# Minibinder variants against a bacterial putative amidase domain-containing protein

The target was a bacterial putative amidase domain-containing protein.

Target sequence: MDYNFKKTDTELFPYNRINAYRYAKRWALDRNPRFYDFEDLGGDCTNFASQVLYAGGCPMNYTKWTGWYYNNLNDRAAAWTGVEYLYKFLINNKGRGPVGRLCDIKEIEIGDIVQLNFEQDNIFNHSPVVVRIERPINPDNIFIAAHTDDRFDYRLSNYYYTDIRFIHIEGYRY

Starting binder sequence: DWKGLTRAEKNARRKATKEKVQRAIDRAKAAGDEEKYITLRPIESKLVVMGFREDKAEALFKEKGLEEELNQ

This is the structural model for those sequences.
Amino acid sequence: MDYNFKKTDTELFPYNRINAYRYAKRWALDRNPRFYDFEDLGGDCTNFASQVLYAGGCPMNYTKWTGWYYNNLNDRAAAWTGVEYLYKFLINNKGRGPVGRLCDIKEIEIGDIVQLNFEQDNIFNHSPVVVRIERPINPDNIFIAAHTDDRFDYRLSNYYYTDIRFIHIEGYRY
Amino acid sequence: DWKGLTRAEKNARRKATKEKVQRAIDRAKAAGDEEKYITLRPIESKLVVMGFREDKAEALFKEKGLEEELNQ
């Protein structure tokens, strides 16, 4: 009884998309001094996306190496700052922190993550955050916030990408 | 020297580089030079991730033999 109750008590909590949006709007064209600016260390886009998820109520997962956390420049998970690492974490997370799912473009919501590949190599390299959606839903009507280069309300179809994926944030676990 | 710049100074340089890249793309489009246009658009996208730094733009244009296009 109690053991089975605990298994069912791991249901997802709602991602606060209003807070995620407010954070993205506040910091898209600036830098929150609580976090290191990774612009000169390969780019800041995923660090920004992680901050948005955190502002949306998603707690850090401190599993060493494979978690999603940020304490400082020298003590952070690869998933906090790395495009592919964030993807793998979100899709596979069975524990504490945000949980994501690959989705169709029509399922995207404000605060979700879009990832882009600009190369011919199947490796995604940009992680913008969705901040506005208009109808009909397509890349001309989805607008993002991102770091390096700083963007707010930037039309998704302005990017020249070779591949794209949409990550719907299902919620988070404690 | 890049490290010594303020954020405002870095942003001014990025803006200047972004404008140079956009002008190169605009010239290729106006000339109907589809091969150059298709070459330049992926470079523009890569520079989004690299923050439109001058040295990165110069390196990417040089790699494609387009150094003069950047500086026209």
């Amino acid at each position: 009884m109690d053991y089975n109750f605990k298994k069912t008590d791991t249901e997802l909590f709602p991602y606060n998309r209003i807070n995620a949006y407010r954070y993205a709007k506040r910091w898209a064209l600036d830098r929150n001094p609580r976090f290191y600016d990774f612009e000169d260390l390969g780019g800041d886009c995923t660090n920004f996306a992680s901050q948005v998820l955190y502002a949306g109520g998603c707690p850090m997962n401190y599993t060493k190496w494979t978690g999603w956390y940020y304490n400082n420049l020298n003590d952070r998970a690869a998933a906090w700052t790395g495009v592919e690492y964030l993807y793998k974490f979100l899709i596979n997370n069975k524990g504490r922190g945000p949980v994501g799912r690959l989705c169709d473009i029509k399922e995207i919501e404000i605060g979700d993550i879009v990832q882009l590949n600009f190369e011919q190599d199947n490796i995604f390299n940009h992680s913008p955050v969705v901040v506005r959606i208009e109808r009909p839903i397509n890349p001309d009507n989805i607008f993002i916030a991102a770091h390096t280069d700083d963007r707010f309300d930037y039309r998704l179809s302005n990017y020249y990408y070779t591949d794209i994926r949409f990550i719907h944030i299902e919620g988070y676990r404690y | 020297d890049w490290k010594g710049l303020t954020r405002a100074e870095k942003n001014a340089r990025r803006k200047a580089t972004k404008e140079k890249v956009q002008r190169a793309i605009d010239r290729a489009k106006a000339a109907g030079d589809e091969e150059k246009y298709i070459t330049l658009r992926p470079i523009e996208s890569k520079l989004v991730v690299m923050g439109f730094r001058e040295d990165k733009a110069e390196a990417l244009f040089k790699e494609k033999g387009l150094e003069e296009e950047l500086n026209q």

All structures and outcomes here were computed rather than measured, and real binding may differ.

## 1. Lysine 15 to glutamate

In this model, changing the binder's lysine 15 to glutamate appeared to leave binding no better or worse. Neither side chain made steady contact with the target from this spot on helix 1, which probably explained why the charge could be reversed. The starting sequence remained the working design.

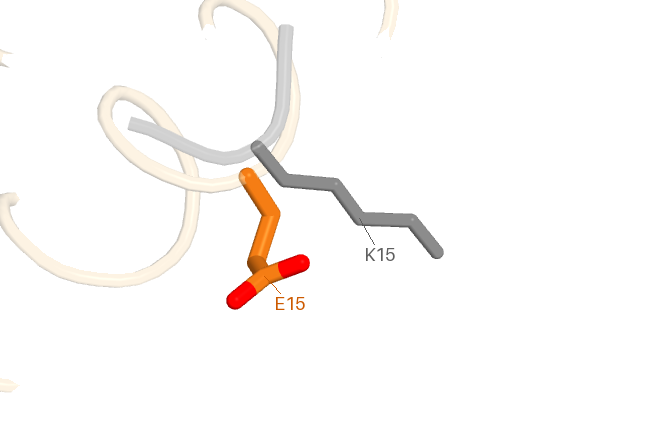
Lysine 15 (gray) to glutamate (orange), with no target residue (otherwise blue) near enough to draw. Here and below, any dashes link polar atoms that lie close in one sampled model; the description keeps to bonds found in a majority of the models.

## 2. Serine 45 to asparagine

With the working design as the baseline, serine 45 to asparagine kept predicted affinity about level. On helix 2, serine lay against target Phe118 and hydrogen-bonded to the backbone of target Tyr160. Asparagine preserved both interactions and also leaned on Tyr160. Elsewhere, binder Lys18 gained packing against target Asp149, while binder Val48 lost contact with target Tyr159. The replacement was not kept.

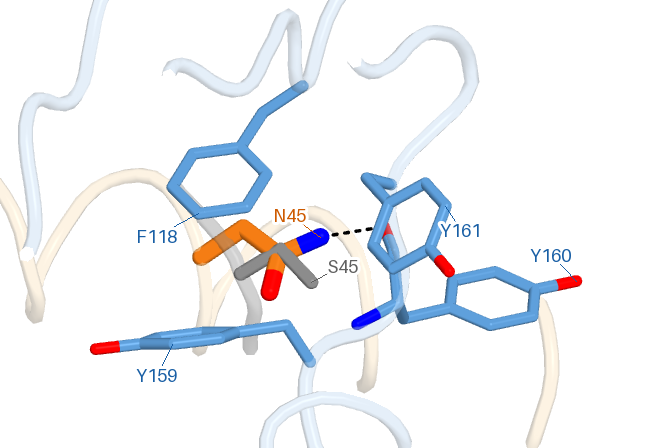
Serine 45 to asparagine, with target Phe118, Tyr159, Tyr160 and Tyr161.

## 3. Lysine 46 to leucine

Lysine 46 to leucine had no clear effect on predicted binding. This helix 2 lysine had formed a salt bridge with target Glu119. Leucine gave up the bridge but rested against both Glu119 and Phe118, plausibly an even trade of charge pairing for nonpolar contact. Lysine stayed.

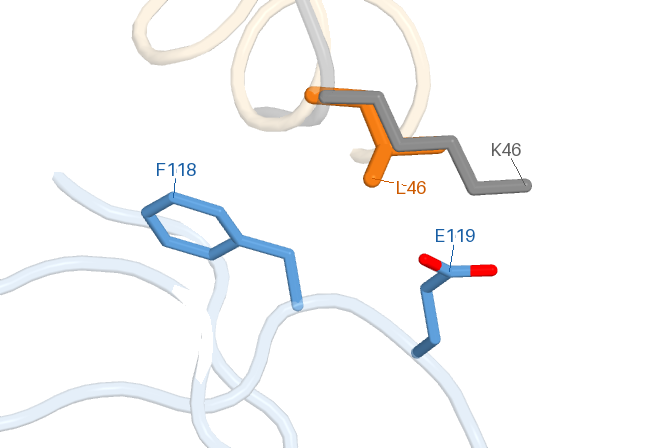
Lysine 46 to leucine, with target Phe118 and Glu119.

## 4. Lysine 18 to arginine, lysine 46 to leucine

With lysine 18 to arginine and lysine 46 to leucine both in place, the candidate was predicted only to match the working design. On helix 1, arginine kept lysine's salt bridge to target Asp149, still near the positive target Arg151. Leucine again traded the Glu119 bridge for contact with Phe118, and binder Arg7 lost its bridge to target Asp150. The pair was set aside.

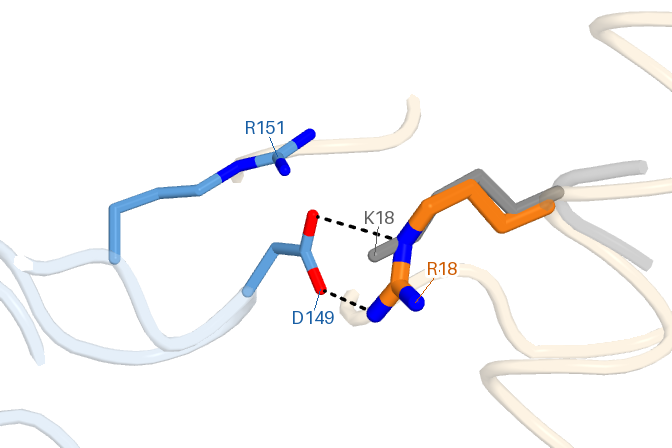
Lysine 18 to arginine, with target Asp149 and Arg151.

## 5. Phenylalanine 52 to tryptophan

After phenylalanine 52 to tryptophan, predicted binding deteriorated versus the working design. The phenylalanine, in a binder loop, had rested against target Asp149. The candidate could not be placed reliably on the target, so its contacts were unknown, though the larger ring may have fitted poorly. Phenylalanine was retained.

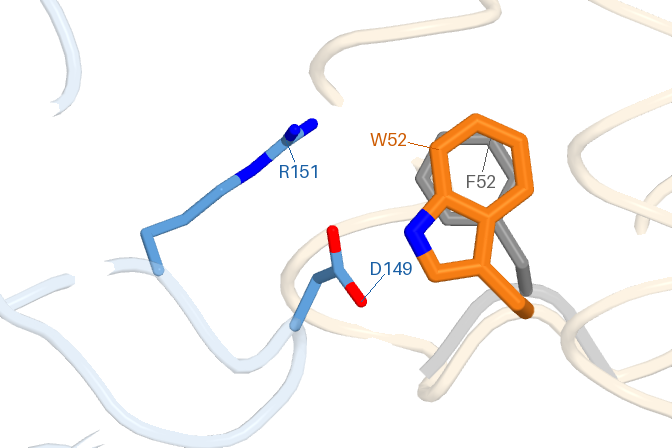
Phenylalanine 52 to tryptophan, with target Asp149 and Arg151.

## 6. Arginine 7 to glycine, phenylalanine 52 to tyrosine

In this model, arginine 7 to glycine together with phenylalanine 52 to tyrosine appeared to leave the binder far worse at binding, with no trustworthy bound arrangement. From helix 1, Arg7 had bridged to target Asp37 and Asp150 while lying along target Arg31. Glycine removed that side chain and tends to loosen helices, while tyrosine added a hydroxyl to the ring that had met target Asp149. Their effects could not be separated, and both were dropped.

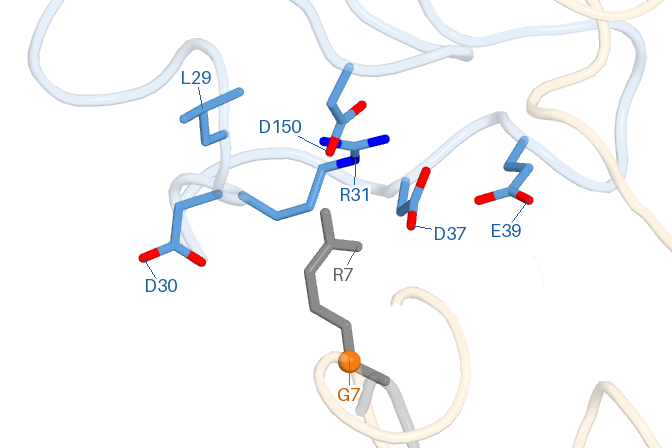
Arginine 7 to glycine, with target Asp30, Arg31, Asp37 and Asp150.

## 7. Arginine 7 to methionine

Relative to the working design, arginine 7 to methionine sharply lowered predicted affinity and left the binder's placement uncertain. Methionine is long but cannot make the salt bridges that arginine had made with target Asp37 and Asp150. This suggested that the largely acidic patch needed a polar partner. The candidate was discarded.

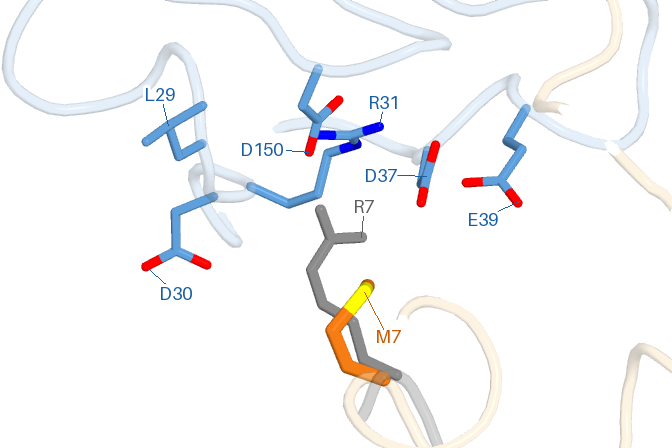
Arginine 7 to methionine, overlaid on the earlier pose, with target Asp30, Arg31, Asp37 and Asp150.

## 8. Lysine 18 to arginine

Lysine 18 to arginine, on its own, greatly improved predicted binding and entered the working design. Arginine kept the salt bridge to target Asp149 and also settled against target Arg151, as flat guanidinium groups can despite their like charges. Binder Val48 gained contact with target Phe118, and binder Lys56 bridged to target Asp40. Binder Arg7 and Val49 lost their links to target Asp150 and His126, respectively.

In candidate 4, alongside Leu46, the same arginine had brought neither the Arg151 packing nor a benefit. Its value therefore seemed to depend on position 46, although the contacts did not show why.

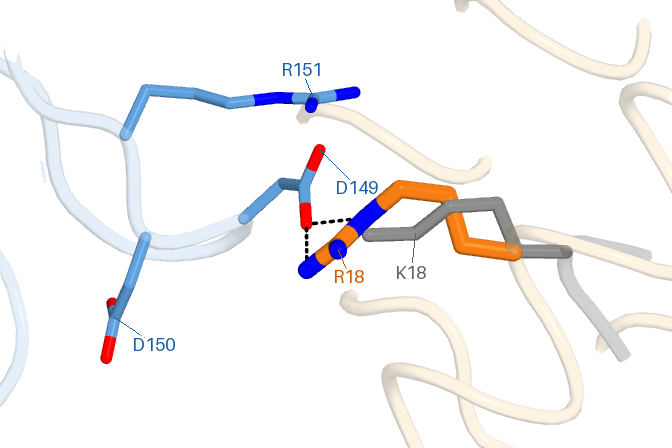
Lysine 18 to arginine, with target Asp149, Asp150 and Arg151.

## 9. Alanine 30 to glutamate, serine 45 to asparagine

When alanine 30 to glutamate and serine 45 to asparagine went in together, the working design remained by far the better predicted binder. Position 30, on helix 1, had no steady target contact either way, and Asn45 preserved serine's contacts. The losses fell along helix 2: binder Arg41 lost its hydrogen bond to the target's Asn158 backbone, Pro42 its contact with target Tyr160, and Lys46 its bridge to target Glu119. Neither replacement could be blamed alone, and neither was kept.

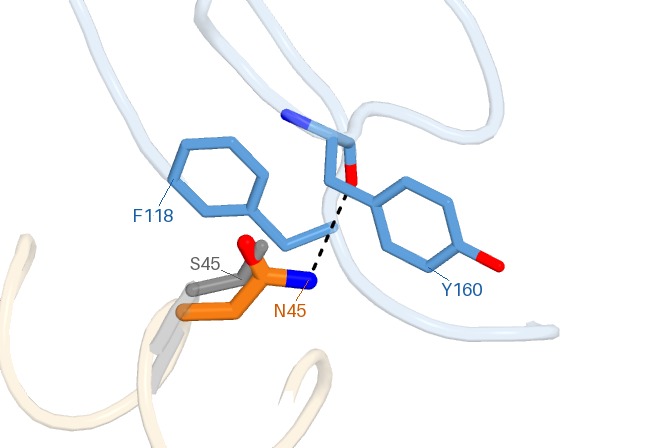
Serine 45 to asparagine, with target Phe118 and Tyr160.

## 10. Valine 49 to leucine

With valine 49 to leucine, predicted binding improved over the working design. This helix 2 valine had touched target Phe118 and made a backbone hydrogen bond to target Thr148. Leucine lacked that bond but reached Phe118, Asn125 and His126, probably filling the space among these loop residues better. Binder Arg7 also gained contact with target Asp30, while Lys56 lost its bridge to target Asp40. Leucine was carried forward.

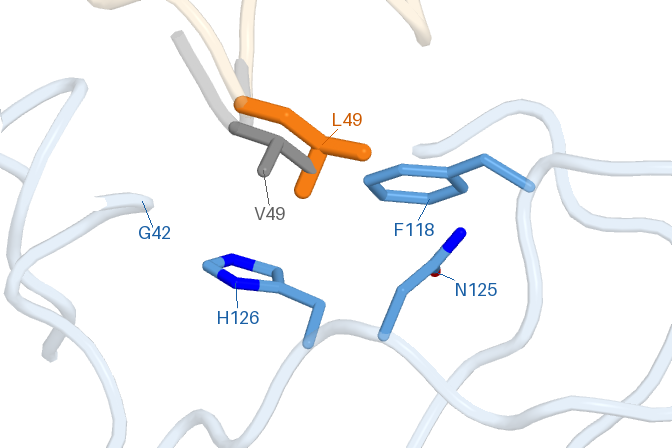
Valine 49 to leucine, with target Gly42, Phe118, Asn125 and His126.

## 11. Serine 45 to threonine, leucine 49 to glutamate

In this model, serine 45 to threonine plus leucine 49 to glutamate appeared to make binding much worse, and no dependable complex emerged. Both original residues had touched target Phe118. Glutamate may have put a charge where nonpolar packing was needed, and branched threonine may have suited the helix poorly, but neither was tested alone. The pair was rejected.

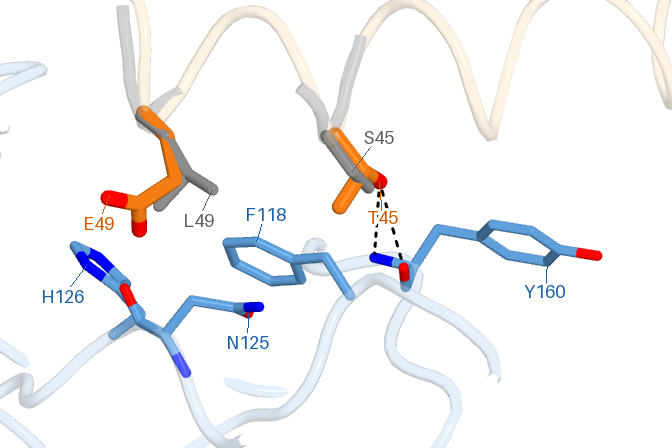
Leucine 49 to glutamate and serine 45 to threonine, with target Phe118, Asn125, His126 and Tyr160.

## 12. Arginine 7 to glutamine, proline 42 to arginine

With the working design as the baseline, arginine 7 to glutamine and proline 42 to arginine raised predicted affinity, and both were adopted. Glutamine gave up the bridge to target Asp37 but stayed against Asp30, hydrogen-bonded to Asp150 and removed a positive charge from beside Arg31. Binder Pro42 had rested on target Tyr160, whereas arginine only grazed Glu119, Gln120 and Tyr160.

Binder Asn11 also gained a hydrogen bond to the target's Leu29 backbone, and Arg53 a bridge to target Glu39. Reduced repulsion, a steadier helix 2 without proline, or both could have explained the gain.

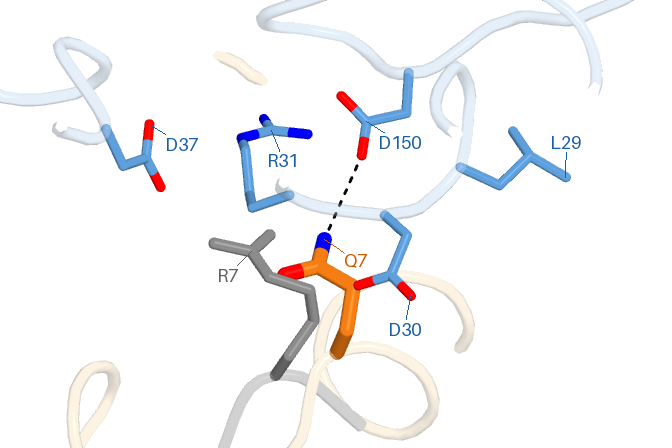
Arginine 7 to glutamine, with target Leu29, Asp30, Arg31, Asp37 and Asp150.

## 13. Arginine 41 to tryptophan

Arginine 41 to tryptophan severely weakened predicted binding. Arginine had hydrogen-bonded to the target's Asn158 backbone and lain against Tyr160. Tryptophan instead met target Thr66 and Lys88, with the binder in a shifted position. Binder Arg14 lost a hydrogen bond to the target's Thr148 backbone, Arg18 its packing with target Arg151, and Lys46 its bridge to target Glu119. The new contacts apparently could not repay these losses, and arginine stayed.

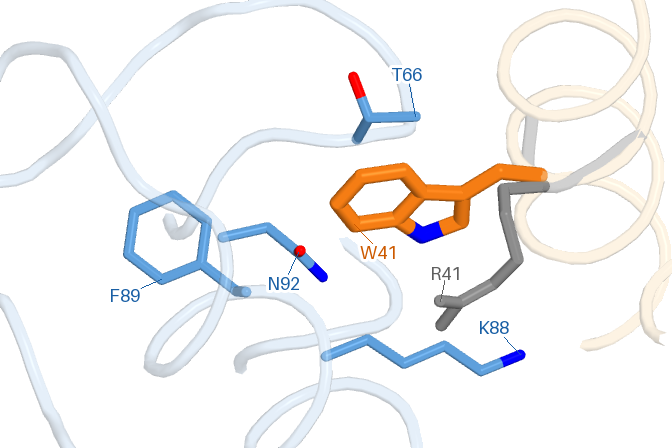
Arginine 41 to tryptophan, with the old binder overlaid on the new pose beside target Thr66, Lys88, Phe89 and Asn92.

## 14. Methionine 50 to serine

Set against a candidate carrying methionine 50 to serine, the working design was the better predicted binder and was retained. Both helix 2 side chains merely brushed target Glu39 and Thr148, so the contacts did not explain the decline. Serine's short reach or weaker preference for helices may have mattered.

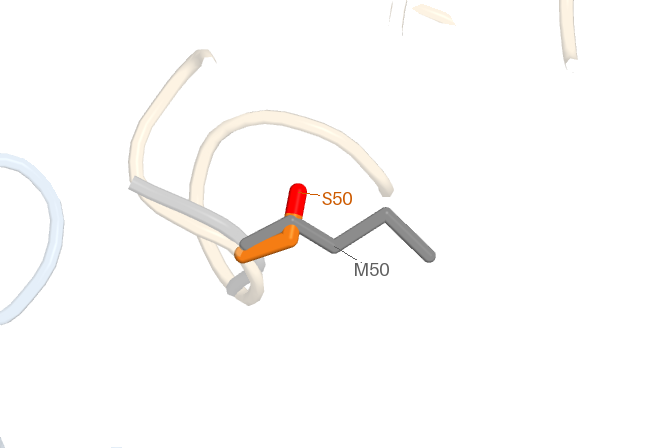
Methionine 50 to serine, with no target residue near enough to draw.

## 15. Isoleucine 38 to phenylalanine, serine 45 to tryptophan

After isoleucine 38 to phenylalanine and serine 45 to tryptophan, predicted binding deteriorated steeply, and the binder had no convincing position on the target. On helix 2, Ile38 had only skimmed target Tyr160, whereas Ser45 had fitted against target Phe118 and the Tyr160 backbone. Crowding by tryptophan was plausible, but phenylalanine could have contributed. Neither was kept.

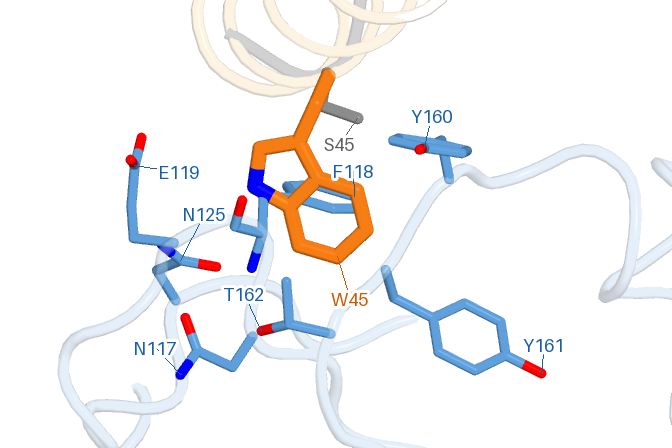
Serine 45 to tryptophan, overlaid on the earlier pose, with target Phe118, Glu119, Asn125 and Tyr160.

## 16. Arginine 41 to glycine

In this model, arginine 41 to glycine appeared to leave the binder far worse at binding. Glycine lost the hydrogen bond to target Asn158 and scarcely reached Tyr160, and binder Lys46 again lost its bridge to target Glu119. Taken with the tryptophan result, this suggested a need for arginine's long stem and polar tip. The replacement was dropped.

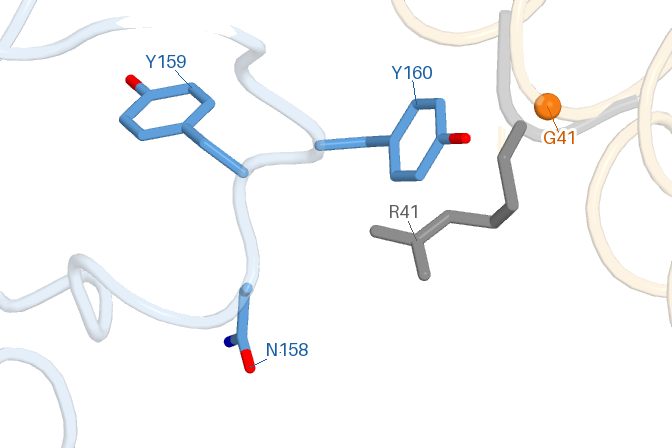
Arginine 41 to glycine, with target Asn158, Tyr159 and Tyr160.

## 17. Methionine 50 to glutamate

Compared with the working design, methionine 50 to glutamate kept predicted affinity near baseline and was not adopted. Like methionine, glutamate made only glancing contact with target Glu39 and Thr148. Both are longer and better suited to helices than serine, which may have counted for more than charge.

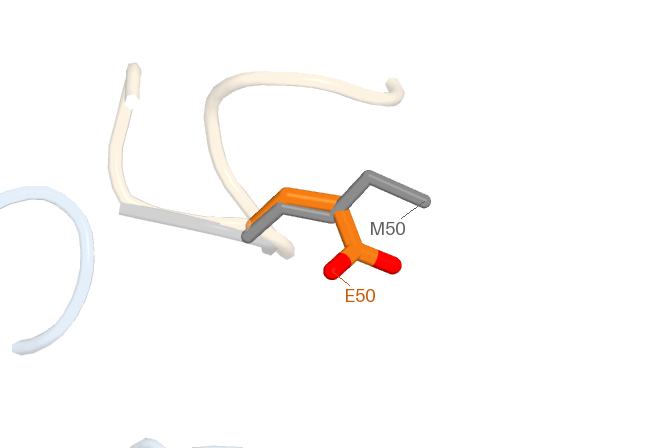
Methionine 50 to glutamate, with no target residue near enough to draw.

## The resulting design

Candidate 12 was the best overall and was predicted to bind far better than the start, with a confidently modelled interface. It carried arginine 7 to glutamine, lysine 18 to arginine, proline 42 to arginine and valine 49 to leucine.

Final binder sequence: DWKGLTQAEKNARRKATREKVQRAIDRAKAAGDEEKYITLRRIESKLVLMGFREDKAEALFKEKGLEEELNQ

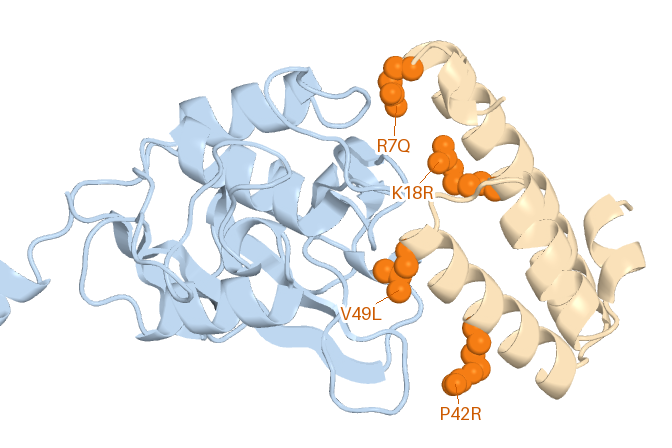
The final complex, with the target pale blue, the binder pale orange and side chains that differ from the start as orange spheres.

## What the predictions favored

On binder helix 1, the predictions favored polar side chains facing the target's largely acidic loops. Arg18 engaged target Asp149 and Arg151, Arg14 paired with target Glu39, and position 7 suited a hydrogen-bond donor, glutamine or arginine.

On helix 2, they favored Arg41 against target Asn158 and Tyr160, a small polar residue at 45, and Lys46 paired with target Glu119. Nonpolar Val48 and Leu49 covered target Phe118 and His126. In the following loop, Phe52 met target Asp149, and Arg53 bridged to target Glu39 and Asp40. Binder positions 14, 48 and 53 were never varied, so their roles rested on modelled contacts alone.

The predictions argued against methionine at 7, glycine or tryptophan at 41, serine at 50, tryptophan at 52, and leucine at 46 alongside Arg18. Glycine at 7, threonine or tryptophan at 45, and glutamate at 49 also looked risky, although each was tried only with another replacement.